A threonine in a surface helix of bacterial dihydrofolate reductase lay at the centre of the site studied here, with small, nonpolar neighbours around it and acidic residues at the rim. The binder was an 85-residue miniprotein that laid two helices across this patch. All structures and binding effects described here were computed, and none was measured.

Target sequence: MSVTIVVAIGDNGVIGRDGALPWPPTGDLSHFKALTMGHPMVMGRATFESIGRPLPGRTSIVLTRDAGWSAGGVEVAHDLESALAAAATLDDEVFLIGGAQVYAAALAAGSVDRMVVTRVHQSPDGDAWFPDVDWSRWPETSREAHDGFDIVTHDRT

Starting binder sequence: SLKRRLKAEIYAELFEEARPKREEARAEIYRIYAKYYGPFGYERGPGGDSPRDRRARRELEENDRKLRAKLRKITARYVKKLRAL

In the starting model, Y11, L14, F15, A18 and R22 of the binder's first helix, with L71 and T75 of its second, covered the target's M1 and much of the stretch from L84 to D92, including the central T89. Around them, the binder's R4 formed a salt bridge with target D113, R68 and R72 with target E75, and R83 with target D79. Each step made substitutions in the running best, initially this design, and was compared with it.

In the first step, the predicted affinity of the Y42H+R83K variant came out ahead of the starting design. Binder position 42, in a loop, had no lasting contact with the target as either residue. In the second helix, K83 kept the arginine's salt bridge to target D79, as a like-charged replacement can. The contacts did not explain the gain, and both substitutions were carried forward.

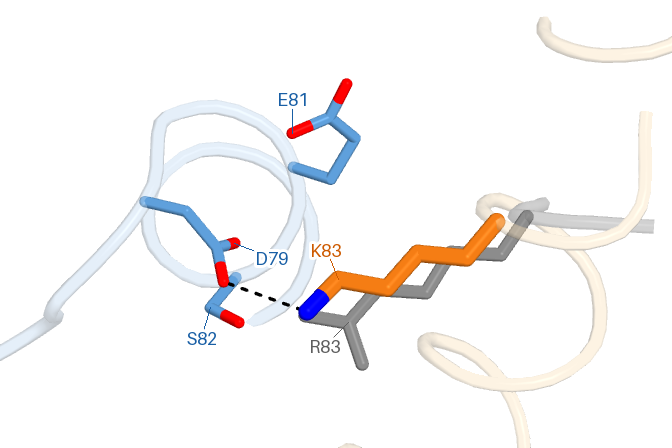
R83K near target D79, E81 and S82, with the old side chain in gray, the new one in orange and target residues in blue. Each close-up shows one of several predicted models, with close polar atoms joined by dashes; the description keeps to bonds found in a majority of the models.

With F15M+A18G+L82Y, predicted binding worsened. The binder adopted a different pose, in which M15 lay against target D91 and D92 instead of L90 and D91. G18, lacking alanine's methyl group, lost target T89, and Y82 gave up the leucine's faint contact with target E81 and A85. Thinner packing may have contributed, but no one substitution could be blamed.

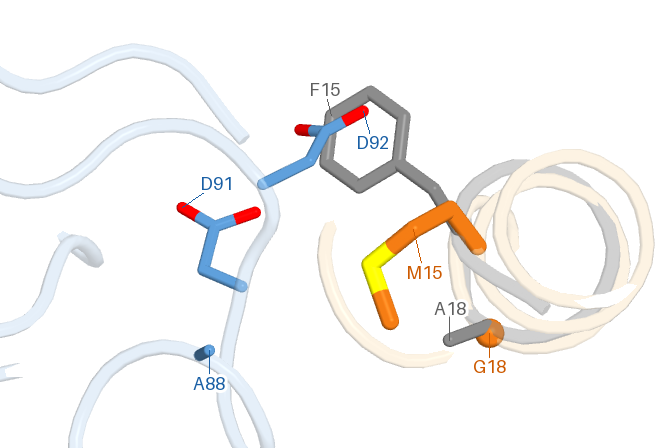
F15M and A18G near target A88, D91 and D92, with the old binder laid onto the new pose.

The A25S+K73P variant, modelled in complex with the target, was seemingly a stronger binder. Neither position, one in each helix, engaged the target before or after. Elsewhere, binder R68 settled against target E75 and binder T75 against target A86. Proline tends to bend a helix and may have adjusted the fit, although its effect was not separated from the serine's. Both were retained.

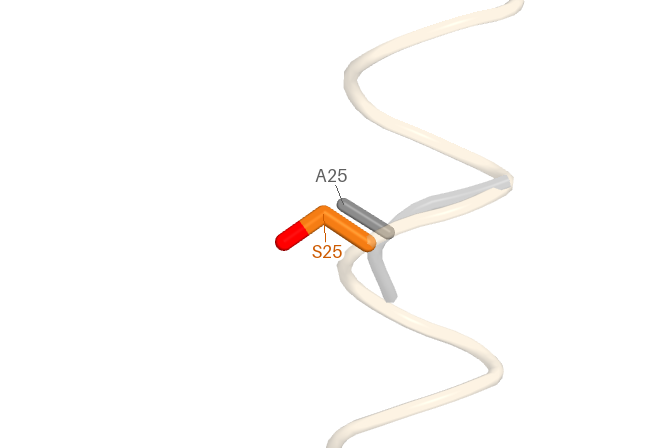
A25S, with no target residue close enough to be drawn.

The predicted affinity of I29M+E61A+I74L, set against the running best, came out ahead. None of these helical positions held a steady contact with the target in either design, so the interface offered no explanation. This variant became the running best.

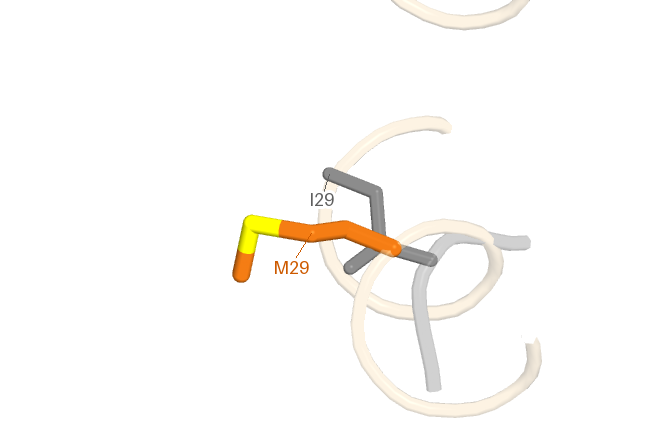
I29M, with no target residue near enough to appear.

For Y11N+L14V, modelled binding worsened sharply. In the first helix, Y11 had covered target M1, L84 and A88, and the smaller, polar asparagine no longer reached L84. L14 had spanned target A85, A88 and T89, whereas valine met only A88. Binder L74 gained contact with target T89, but the result suggested that this shallow, largely nonpolar surface needed larger side chains to cover it.

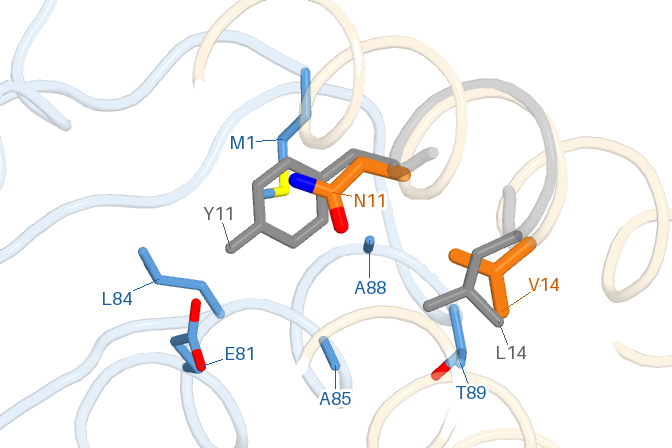
Y11N and L14V beside target M1, L84, A85, A88 and T89.

In its modelled complex, Y11W+F15Y+L67R appeared to be a much weaker binder. W11 kept the tyrosine's contacts and added target A85, while Y15 lay against target D91 and D92 as phenylalanine had. R67, replacing a leucine that had grazed target L90, rested against it and formed a salt bridge with target E75. Binder V79 also reached target E81. However, R68 and R72 lost their bridges to E75, and binder T75 left target A86. The new arginine may have displaced the established pairing, though the aromatic changes could also have been responsible.

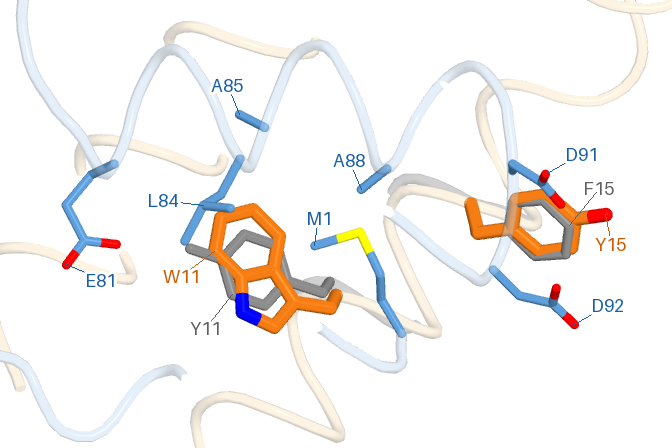
Y11W and F15Y beside target M1, L84, A85, A88, D91 and D92.

The computed affinity of R4L+K7R+L82M came out far behind the running best. R4 had paired with target D113 while lying against the like-charged target R156; the uncharged leucine only brushed target A109 and G110. R7 turned a marginal contact with target E81 into a salt bridge, and M82 kept a faint contact with E81 but none with A85. The new bridge apparently did not make up for what was lost, most plausibly the pairing with D113.

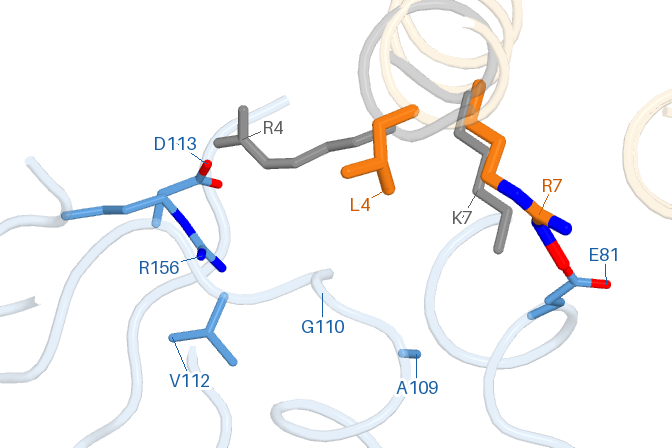
R4L and K7R among target E81, A109, G110, D113 and R156.

Under D64G+L82F, predicted binding also fell steeply. In the second helix, G64 lost the aspartate's slight contact with target T59, while F82 pressed against target A85, which leucine had only skimmed. These small changes did not account for the size of the drop. Glycine may have loosened the helix, but it was not tested alone.

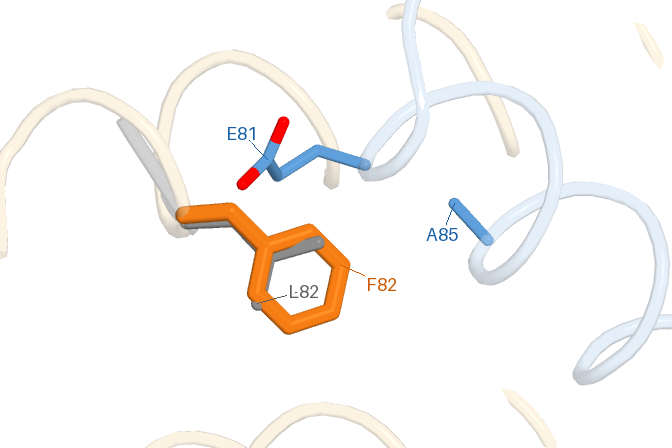
L82F next to target E81 and A85.

The A18V+R68K variant was, by prediction, a far weaker binder. It could not be placed on the target with confidence, so its contacts were unknown. A18 had fitted against target T89, where a branched valine may have been too bulky, and R68 had formed a salt bridge with target E75, which the shorter lysine may have struggled to keep. Both explanations remained conjectures.

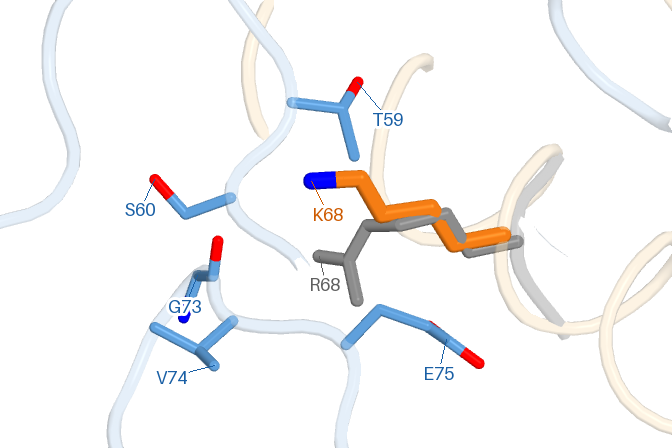
R68K near target T59, G73, V74 and E75, with the variant laid onto the earlier design's pose.

The predicted affinity of E9A came out about even with the running best. This first-helix position had no persistent contact with the target as glutamate or alanine, consistent with its charge mattering little. The substitution was not kept.

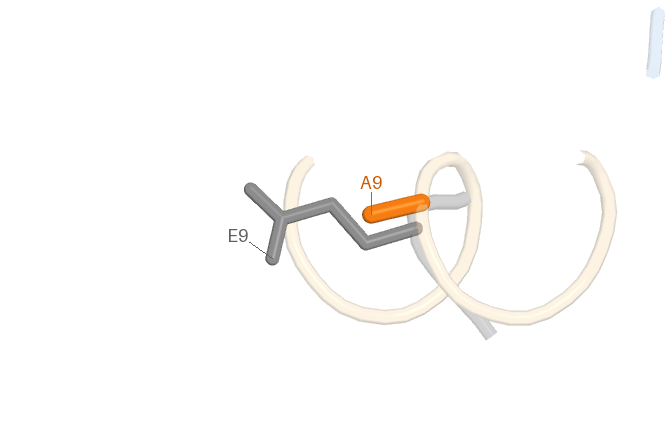
E9A, with no target residue within drawing distance.

With R68N alone, computed binding worsened. Asparagine still lay against target E75 but, being neutral, could not form the arginine's salt bridge. Because nothing else was substituted, this step supported a role for the long, positively charged side chain opposite that glutamate, even with binder R72 nearby.

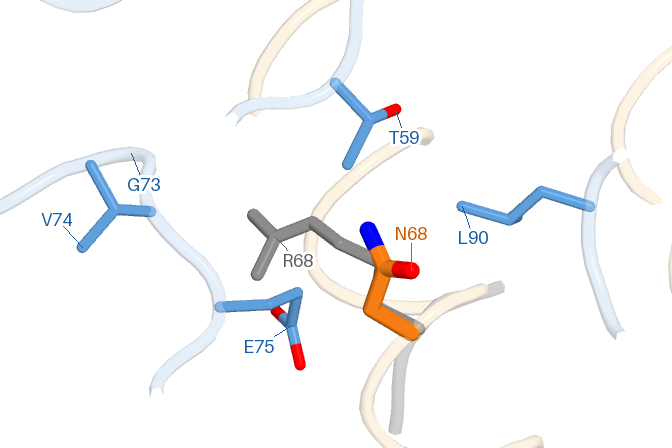
R68N near target T59, G73, V74, E75 and L90.

Modelled with the target, F15H+R68K+L71M seemed a much weaker binder. H15 kept contact with target D91 and D92 and added hydrogen bonds to the backbone of target A88 and D91. K68 touched target E75 and L90 but made no salt bridge, and M71 held target T89 while losing L90. A positive charge at binder position 68 thus did not guarantee the pairing, and the added hydrogen bonds did not rescue the combination.

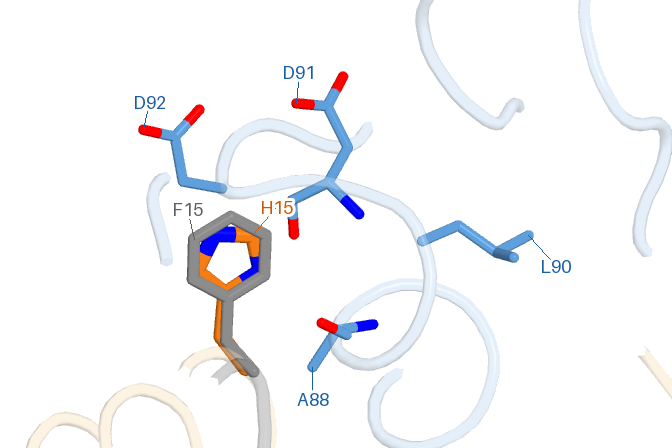
F15H beside target A88, L90, D91 and D92.

The expected affinity of R4V+F15L came out well behind the running best. V4 lost the bridge to target D113 and all steady contact. L15 kept target D91 and D92 and also reached M1 and A88. The first helix's other contacts shifted: R22 met target D91, R26 formed a salt bridge with it, and M29 reached target G38. Meanwhile Y11 lost target L84, and R22 lost its hydrogen bond to the backbone of target T89. The new contacts were apparently poor replacements for the original anchors.

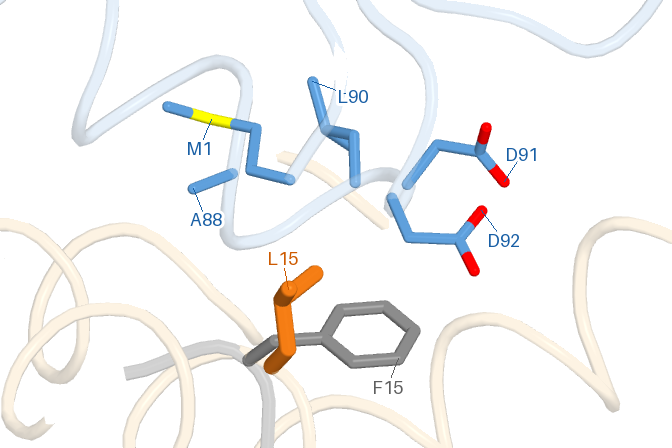
F15L beside target M1, A88, L90, D91 and D92.

For R4K+Y11F+R68S, predicted binding declined. K4 preserved the bridge to target D113 and stayed near target R156, though no longer resting against it. F11 kept the tyrosine's contacts and added target A85, while S68 offered target E75 a hydrogen bond in place of a salt bridge. The decline resembled that of R68N, so the lost charge at position 68 might have sufficed to explain it.

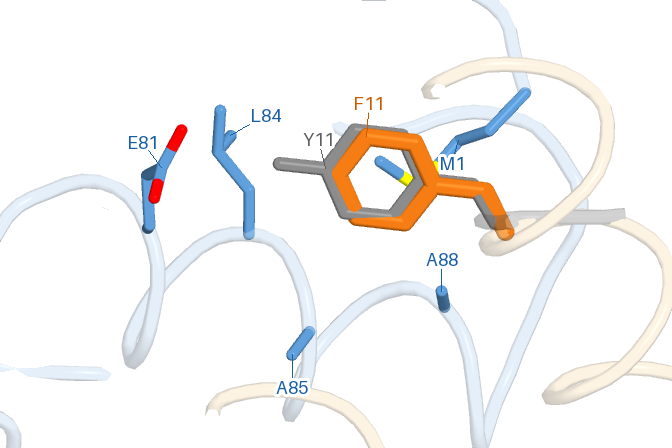
Y11F beside target M1, E81, L84, A85 and A88.

The A76P variant was seemingly a stronger binder in the model. Neither alanine nor proline at this second-helix position engaged the target. However, binder V79 and L82 came to rest against target E81, and binder K7 gained a hydrogen bond to the backbone of target A109, while binder T75 left target A86. The proline probably acted indirectly, by reshaping the end of the helix, and it was carried forward.

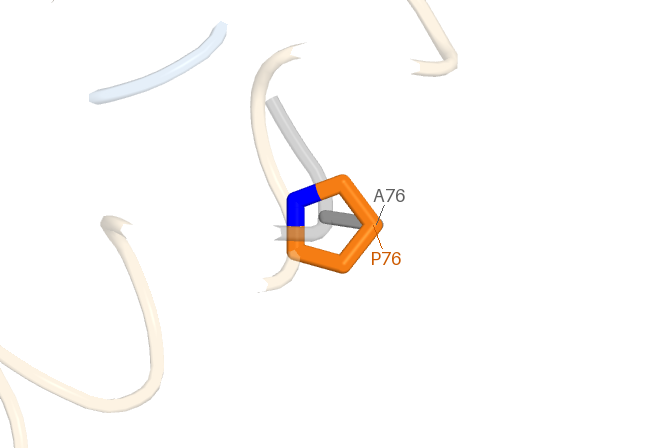
A76P, with no target residue close enough to be shown.

The predicted affinity of F15I+L71W, set against the new running best, came out behind. I15 exchanged target D91 for M1 and A88 while keeping D92, and the bulky W71 held target T89 but lost L90. Binder K7 traded its hydrogen bond to target A109 for a salt bridge with target E81, and R4 no longer rested against target R156. R22 lost its backbone bond to target T89 and met D91, while R26 bonded to the backbone of target G38. Together these changes suggested a less favorable seating of the first helix.

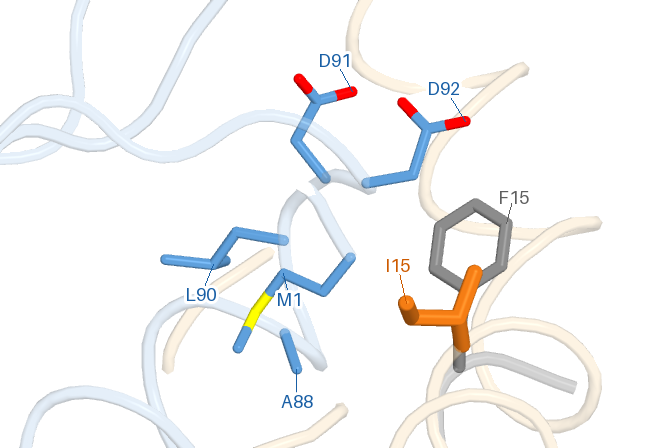
F15I near target M1, A88, L90, D91 and D92.

With F15M+L71I, modelled binding worsened greatly. M15 touched target M1, A88 and D92 but not D91, and I71 kept the leucine's contacts with target T89 and L90. Binder D64 gained a hydrogen bond to target T59, and binder L67 settled against target L90. The contacts did not explain so large a loss, although the missing aromatic ring or isoleucine's different shape may have mattered.

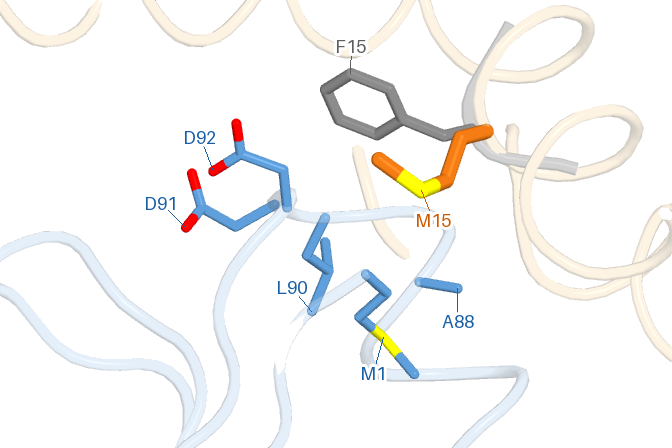
F15M near target M1, A88, L90, D91 and D92.

The best design overall combined A25S+I29M+Y42H+E61A+K73P+I74L+A76P+R83K. Its interface was modelled with confidence, and it was predicted to bind far better than the starting design.

Final binder sequence: SLKRRLKAEIYAELFEEARPKREESRAEMYRIYAKYYGPFGHERGPGGDSPRDRRARRELAENDRKLRAKLRPLTPRYVKKLKAL

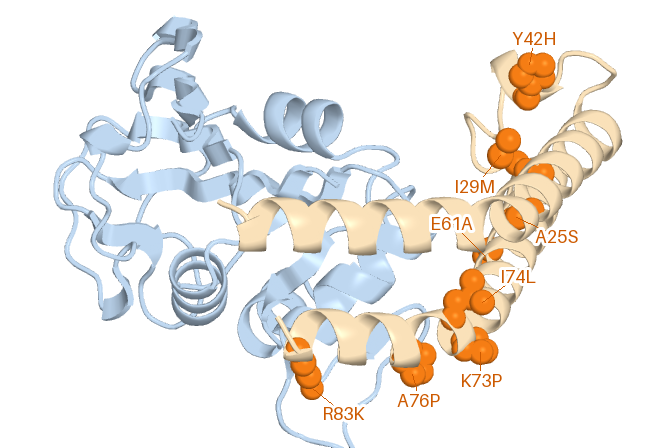
The whole final complex, with the target in pale blue, the binder in pale orange and side chains that differ from the start as orange spheres.

Taken together, the predictions favored nonpolar cover over the target's M1 and L84 to D92: an aromatic ring at binder position 11, leucines at 14 and 71, phenylalanine at 15 and a small alanine at 18, with R22 hydrogen-bonded to the backbone of target T89. Around this core they favored positive side chains facing the target's acids: R4 at D113, R68 and R72 at E75, and lysine or arginine at binder position 83 opposite target D79. The predicted gains came mostly from substitutions outside the contact surface, with A76P the only one to improve the design on its own.

The predictions argued against shrinking positions 11 and 14 together, placing a nonpolar residue at 4, introducing glycine into the helices, or replacing F15, R68 or L71. Of these cautions, only the one for R68 rested on a single substitution. Added contacts were not enough in themselves, since several variants gained salt bridges or hydrogen bonds and were still predicted to bind more weakly.